# Antibody Fv variants against a bacterial ATPase

The target is a bacterial ATPase: MNKALYIALSFLISTSVFGQKKADVTFSVRGNCGMCEEKIEAAYDVKGIVSADYDLEHEEMHVVYKTKYFNCIMCVQRLAANVGYDTQDVKANDDVYNELADCCKYRTSEQKKSCSGNH

Starting Fv, with heavy (HC) and light (LC) chains each numbered sequentially: VH: EVQLVESGGGLVKPGGSLRLSCAASGFTFDDQAMHWVRQTPEKRLEWVATIRAGGDKKYFPDSVKGRFTISRDNAKNSLYLQMNSLRAEDTAVYYCARIYDDPYDIFITALAVWGQGTTVTVSS VL: DIVMTQTPLSLSVTPGQPASISCKSSQRLLFFTGLSRLNWYLQKPGQSPQLLIYYASTRFSGVPDRFSGSGSGTDFTLKISRVEAEDVGVYYCMQSLQLPRTFGGGTKVEIK

Computed backbone of the complex, before any changes:
Amino acid sequence: MNKALYIALSFLISTSVFGQKKADVTFSVRGNCGMCEEKIEAAYDVKGIVSADYDLEHEEMHVVYKTKYFNCIMCVQRLAANVGYDTQDVKANDDVYNELADCCKYRTSEQKKSCSGNH
Amino acid sequence: EVQLVESGGGLVKPGGSLRLSCAASGFTFDDQAMHWVRQTPEKRLEWVATIRAGGDKKYFPDSVKGRFTISRDNAKNSLYLQMNSLRAEDTAVYYCARIYDDPYDIFITALAVWGQGTTVTVSS
Amino acid sequence: DIVMTQTPLSLSVTPGQPASISCKSSQRLLFFTGLSRLNWYLQKPGQSPQLLIYYASTRFSGVPDRFSGSGSGTDFTLKISRVEAEDVGVYYCMQSLQLPRTFGGGTKVEIK
Repeated sequence: MNKALYIALSFLISTSVFGQKKADVTFSVRGNCGMCEEKIEAAYDVKGIVSADYDLEHEEMHVVYKTKYFNCIMCVQRLAANVGYDTQDVKANDDVYNELADCCKYRTSEQKKSCSGNH
Repeated sequence: EVQLVESGGGLVKPGGSLRLSCAASGFTFDDQAMHWVRQTPEKRLEWVATIRAGGDKKYFPDSVKGRFTISRDNAKNSLYLQMNSLRAEDTAVYYCARIYDDPYDIFITALAVWGQGTTVTVSS
Repeated sequence: DIVMTQTPLSLSVTPGQPASISCKSSQRLLFFTGLSRLNWYLQKPGQSPQLLIYYASTRFSGVPDRFSGSGSGTDFTLKISRVEAEDVGVYYCMQSLQLPRTFGGGTKVEIK
């Protein structure tokens, strides 16, 4: 049983042996706190993600990925949505969103907040 | 066969520096973020660094931030941990690790491949 | 940081008897489809950690079916239906939902 297997598996794109094809995309991801940024970037710690950089100030995600593993921009956006963060084209599951820390509840507050983490 | 082999551990005085290496083989190294995890003498496991496949994004817990640097050489399939300003509490076995590479599930984040570890002892 | 609390700290088990290990997280570990990013490891004496369970309940390749994981939200359990001599070691849970990745304190399992 492998419930994490969804549209991504149908997206394997054959590339050359030496130079795997990459895509460079930018999309919006909601977030209002430094903890949001840490969780959003951590969500991209999966195979095929070359670089991922979230700009909390502008709510903007920049991702470089290998097209062998992701063949649509929504597939890449879903990584953030899966951990509770709405993207430009994908809404996070309500239950996952509701488990975010109160200071990170971006659907009900537009103001950037400080959720002082444990530093 | 997928392998990770750490090296570079040793005895070092507080305030000193040490560089660990991890040689990777048996997989496409630049597909993967790479991780360092340490195990203290009390057998606690602690994540200490992550570097993304491209080498440009790096992450550390507060306990080592500013003192440790992680790097990779994708041409040589090698991962490094530069440890500076070492403290007694940095004494541990250091493992490099990689996530489970399942061709049918790209969302797995479990660390499935671990090296044998290299021991760092920080003592006067 | 997500705190992972394991109980008990140690178990002494008669061969062939069941064992159960608890792991509680300070935050829910929910991922997309109702899966939890909760992983179980066994470290046998003198070895590096080895993955047993991911997604709280999915056995890693080659892991015997006497190992089973369960739980969701913040409460997770690893069960060994019949403990064998090769099951001796320290068991750890780990959350891989967010940074810092955090481990439970470990549960030492011994044969009596």

All structures and binding effects here are computed predictions, and experiments might show otherwise.

## The light-chain loops and their heavy-chain partners

Candidate 1 is LC F32G + L99F. In CDR-L1, F32 rests against target N82 and shares a backbone hydrogen bond with it, while L99 in CDR-L3 touches target A42. Predicted binding improves over the starting design, making this the current lead. G32 keeps the hydrogen bond and F99 still covers A42. The ring at 32 may be dispensable, though either swap could supply the gain.

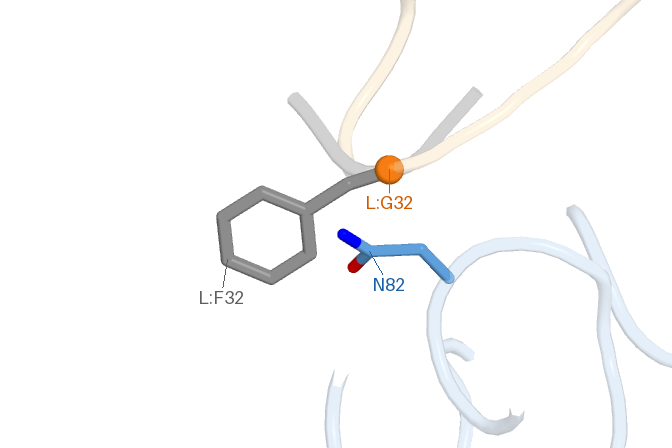
LC F32G beside target N82, with the old side chain gray, the new orange and target residues blue. Here and below, any dashes link polar atoms that lie close in one sampled model; the discussion ignores those that don't recur across predictions.

Candidate 2, LC G32L + F99L, replaces the glycine bonded to target N82 and the ring on target A42. Compared with the current lead, it is predicted to reduce affinity and is set aside. Both leucines touch those same partners, but the backbone bond to N82 disappears. That loss, or the smaller side chain at 99, may outweigh a new salt bridge between HC R52 and target D45.

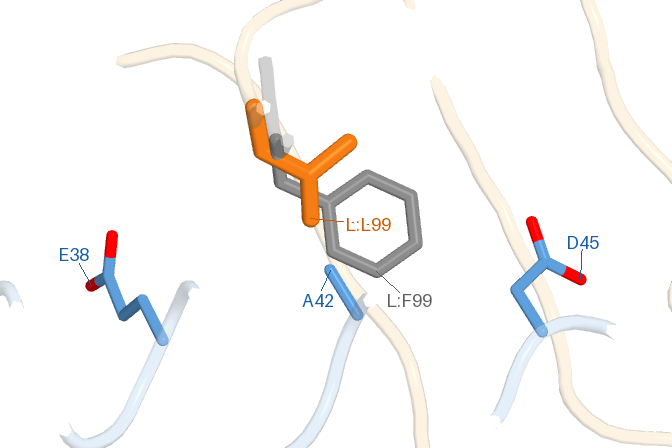
LC F99L with target E38, A42 and D45.

Candidate 3 is HC A53F + LC F31V. A53 in CDR-H2 only grazes target I49 and V50, and F31 leans on target N82. Following these swaps, the Fv is expected to bind far more weakly, so neither is kept. The complex cannot be modelled reliably, leaving no contacts to interpret. Crowding at HC 53 is one possibility.

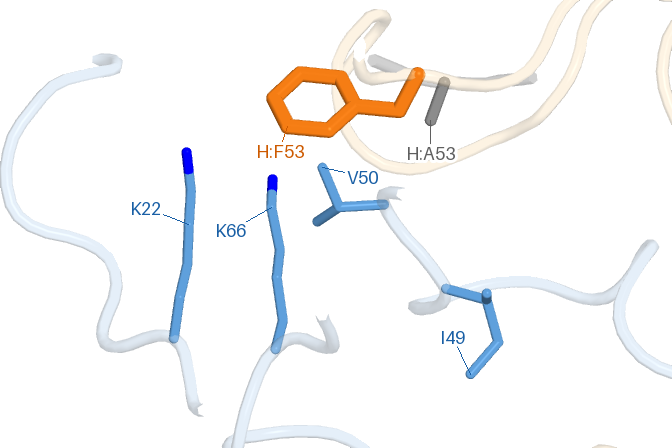
HC A53F with target K22, I49, V50 and K66.

Candidate 4 is HC I99V + LC G32I. I99 in CDR-H3 lies against target V46 and K47, while G32 bonds to the target backbone at N82. When the pair enters the current lead, modelled binding declines sharply, and it is dropped. The shorter valine makes no lasting contact, and I32 touches N82 without the backbone bond. Both losses plausibly contribute.

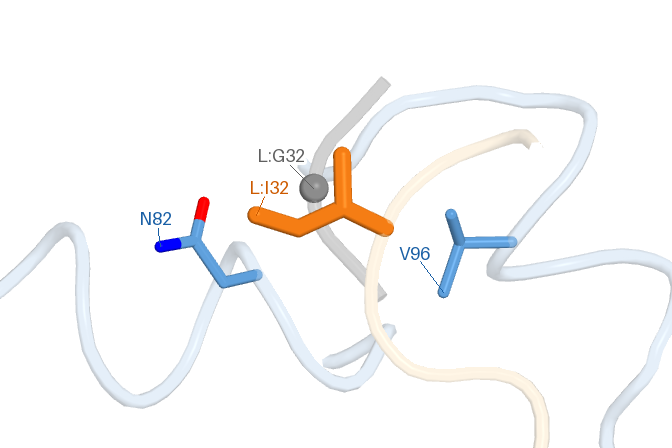
LC G32I with target N82 and V96.

Candidate 5, LC R37Y + F99M, changes a CDR-L1 arginine that skims target V83 and the ring on target A42. The swaps give a lower predicted affinity and are not retained. Y37 has no stable target partner, while M99 still reaches A42. A flat, rigid ring may cover this helix better than flexible methionine, but removing the arginine could also matter.

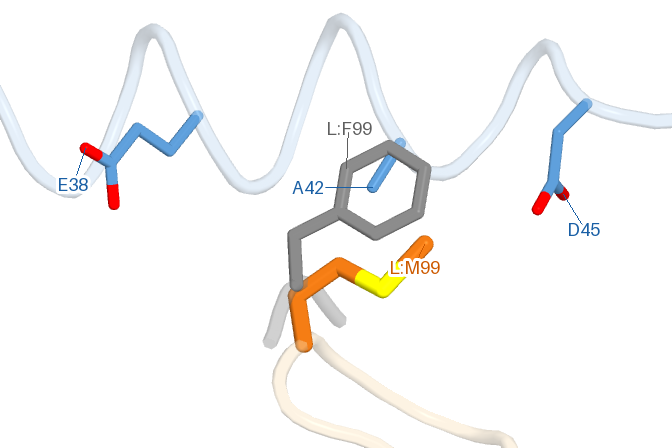
LC F99M with target E38, A42 and D45.

## The heavy-chain loops at the target's strands and nearby surface

Candidate 6 is HC D31G + LC F31L. D31 in CDR-H1 forms a salt bridge with target K66 and hydrogen bonds with target Y69 and the G48 backbone, and touches K47. LC F31 contacts target N82. Computed binding deteriorates versus the current lead, which stays in place. L31 still meets N82, but G31 merely brushes G48 and K66, and neighboring HC D30 loses its backbone hydrogen bond to K66. Dismantling this polar network is the likelier cause.

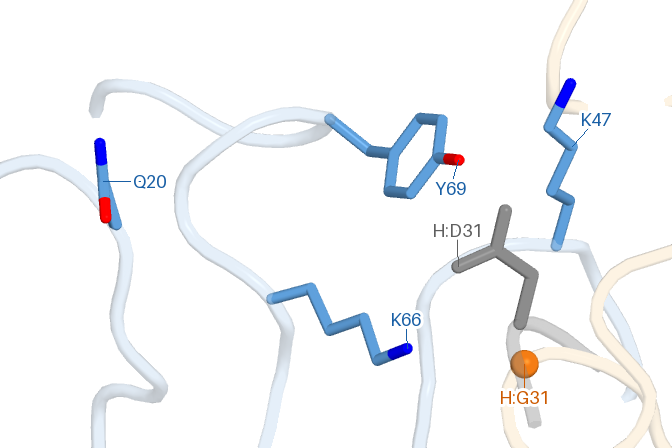
HC D31G with target Q20, K47, K66 and Y69.

Candidate 7, HC A53I, enlarges the alanine lying just within reach of target I49 and V50. It is predicted to reduce affinity greatly and is discarded. Isoleucine presses against target G48, I49 and V50, so added contact need not help. Together with the phenylalanine variant, this suggests there is little room where CDR-H2 meets the target strand.

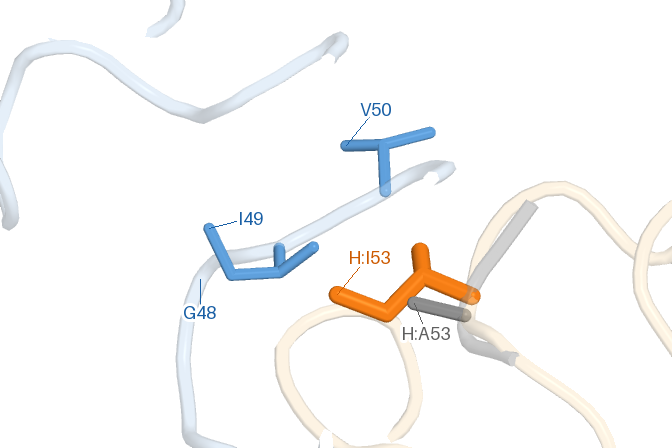
HC A53I with target G48, I49 and V50.

Candidate 8 is HC F107Y + LC T33D. F107 in CDR-H3 sits on target L79, and T33 in CDR-L1 has only a glancing contact with target N93. Following the swaps, the Fv is predicted to bind more strongly and becomes the current lead. Y107 stays on L79 and D33 grazes target N82. LC F31 gains target V83, while LC L97 loses target K39. These small shifts do not clearly explain the gain or assign it to either swap.

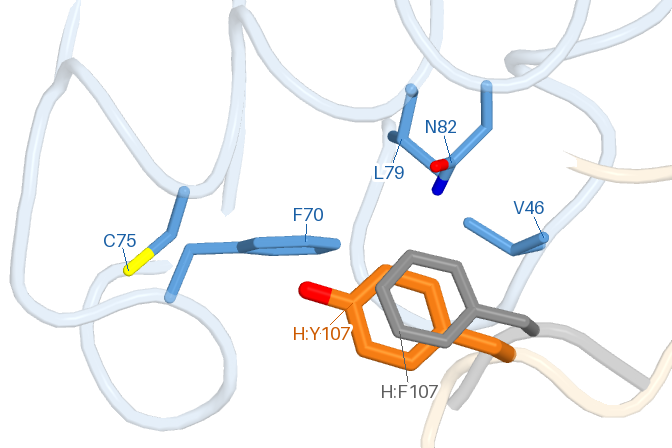
HC F107Y with target V46, F70, C75, L79 and N82.

Candidate 9 is HC R52Y + LC G32W. R52 in CDR-H2 hydrogen-bonds to the backbone of target E41 and Y44 and lies against Y44 and S51. G32 holds the backbone of target N82. When both swaps are introduced, predicted binding falls steeply, and the current lead stands. Y52 bonds to the backbone of target E41 and D45 and touches Y44, D45, I49 and S51. W32 keeps the backbone bond and adds contact with N82, while HC D56 loses its bond to target S51. The contacts hardly explain so large a drop, though accommodating the tryptophan or burying the tyrosine hydroxyl might be costly.

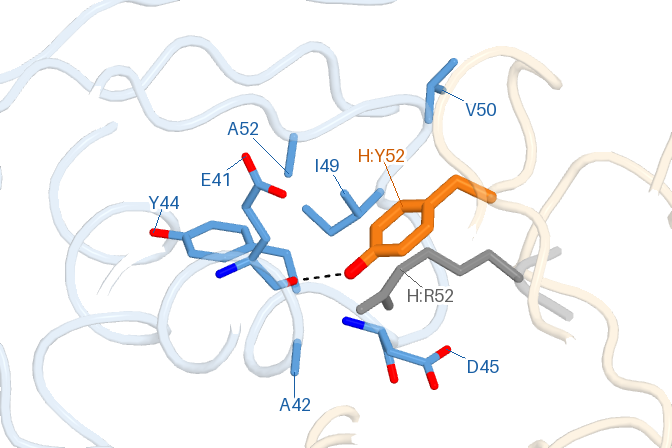
HC R52Y with target residues including E41, Y44, D45 and I49.

Candidate 10 is HC D56Y + I106E. D56 in CDR-H2 hydrogen-bonds to target S51, and I106 in CDR-H3 rests on target Y69 and F70. The pair compromises predicted affinity and is left behind. Y56 finds no consistent partner, and E106 retains only F70. Placing a carboxylate against aromatic rings is probably unfavorable, although its effect is not isolated.

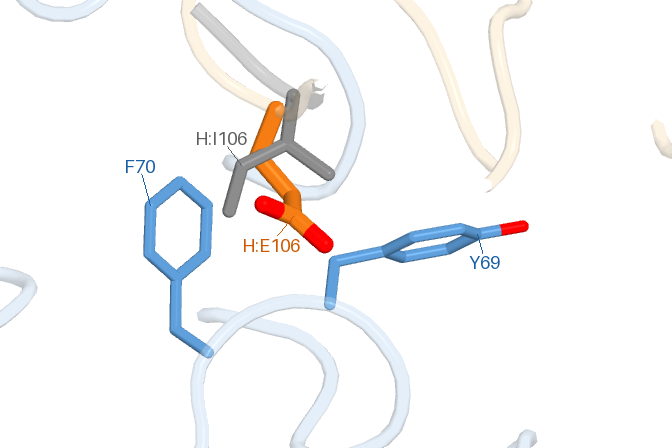
HC I106E with target Y69 and F70.

Candidate 11, HC R52F, replaces only the arginine that bonds to the backbone of target E41 and Y44. Modelled binding improves greatly, and this becomes the current lead. F52 gives up those hydrogen bonds and nestles against target Y44, D45, I49, V50 and S51. HC K57, Y59 and Y107 also gain contact with target A52, E38 and F70, respectively. The site seems to suit a nonpolar ring, which is cheaper to remove from water than a charged group. The similar ring in candidate 9 may have been undermined by its hydroxyl or by the accompanying LC G32W.

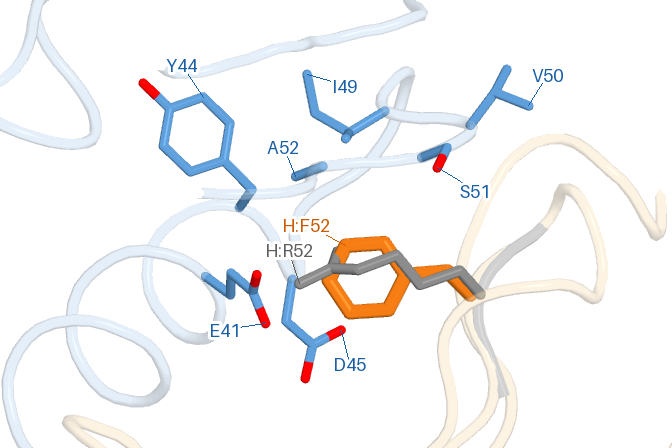
HC R52F with target residues including Y44, D45, I49, V50 and S51.

## Contacts around target S51, F70 and the C-terminal helices

Candidate 12, HC D56N, removes the charge from the residue bonded to target S51. It is predicted to preserve affinity, and the current lead is unchanged. N56 makes no persistent contact, and HC K57 slips off target A52. The bond to S51 apparently contributes little.

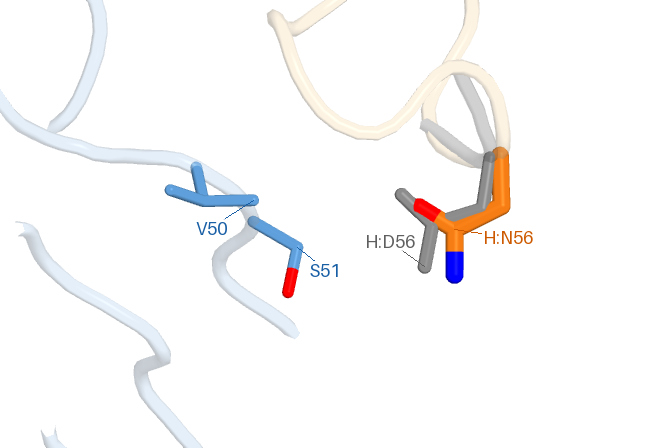
HC D56N with target V50 and S51.

Candidate 13, LC F31I, exchanges the ring lying on target N82 and V83 for a branched side chain. Following this swap, the Fv is expected to bind about as strongly as before, so F31 stays. Isoleucine reaches both partners, although LC L30 loses target D95, V96 and E99. Aromaticity seems unnecessary here, and those L30 contacts may be of minor value.

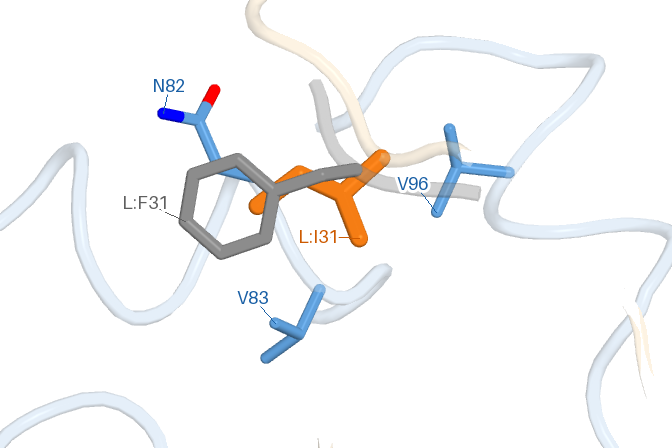
LC F31I with target N82, V83 and V96.

Candidate 14 is HC D56L + I106L. D56 bonds to target S51, and I106 now touches target K47, Y69 and F70. When the leucines are introduced, computed binding holds steady, and they are not adopted. L56 has no regular contact, while L106 keeps both aromatic partners. This tolerance suggests that the glutamate at 106 is the larger problem in candidate 10.

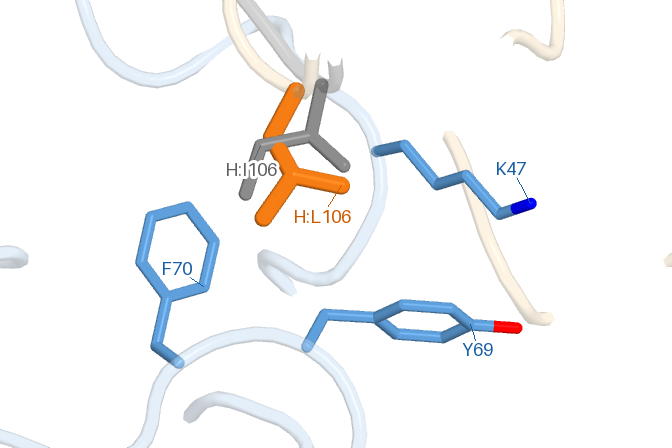
HC I106L with target K47, Y69 and F70.

Candidate 15, LC R28H, replaces a CDR-L1 arginine that forms a salt bridge with target E99. The swap leaves predicted affinity about the same and is not carried forward. Histidine still touches E99 but loses the salt bridge, which may be worth little if water competes for both charges.

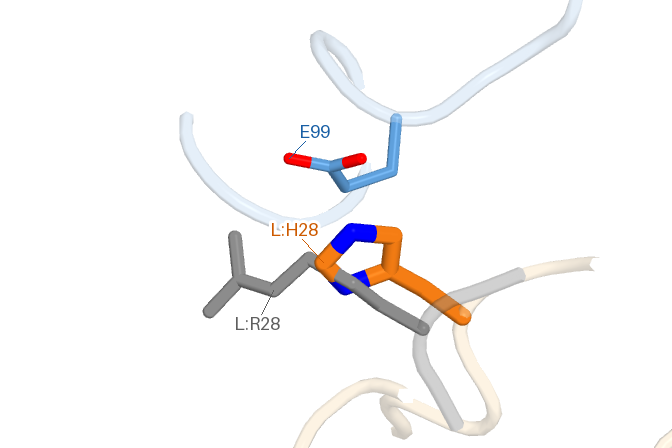
LC R28H with target E99.

## The whole interface

Candidate 11 is the best overall, with predicted binding far stronger than that of the starting design. It carries HC R52F + F107Y and LC F32G + T33D + L99F.

Its sequence is: VH: EVQLVESGGGLVKPGGSLRLSCAASGFTFDDQAMHWVRQTPEKRLEWVATIFAGGDKKYFPDSVKGRFTISRDNAKNSLYLQMNSLRAEDTAVYYCARIYDDPYDIYITALAVWGQGTTVTVSS VL: DIVMTQTPLSLSVTPGQPASISCKSSQRLLFGDGLSRLNWYLQKPGQSPQLLIYYASTRFSGVPDRFSGSGSGTDFTLKISRVEAEDVGVYYCMQSLQFPRTFGGGTKVEIK

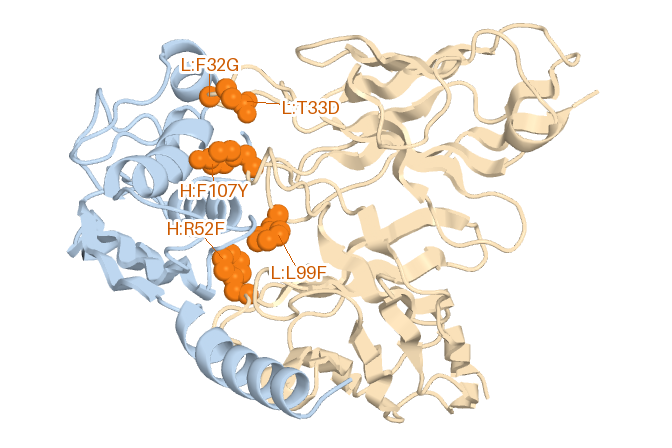
The final complex, with the target pale blue, the binder pale orange and side chains that differ from the start as orange spheres.

The predictions most clearly favor phenylalanine at HC 52, against target Y44, I49 and V50, followed by a small residue at HC 53. In the final model, HC A53 and G54 both form backbone hydrogen bonds with target V50, and bulk at 53 is strongly disfavored.

Other preferences rest on paired swaps and are less certain. The predictions favor aspartate at HC 31 for target K66 and Y69, isoleucine at HC 99 for target V46 and K47, and isoleucine or leucine over an acid at HC 106. They also favor phenylalanine at LC 99 over target A42, and glycine over large side chains at LC 32, with its backbone bond to target N82 intact. HC Y107 and LC D33 are supported only as a pair.

HC 56, LC 28 and LC 31 each accept some substitution with little predicted change. Overall, the models favor snug nonpolar packing and close backbone pairing, provided the polar network around target K66 is preserved.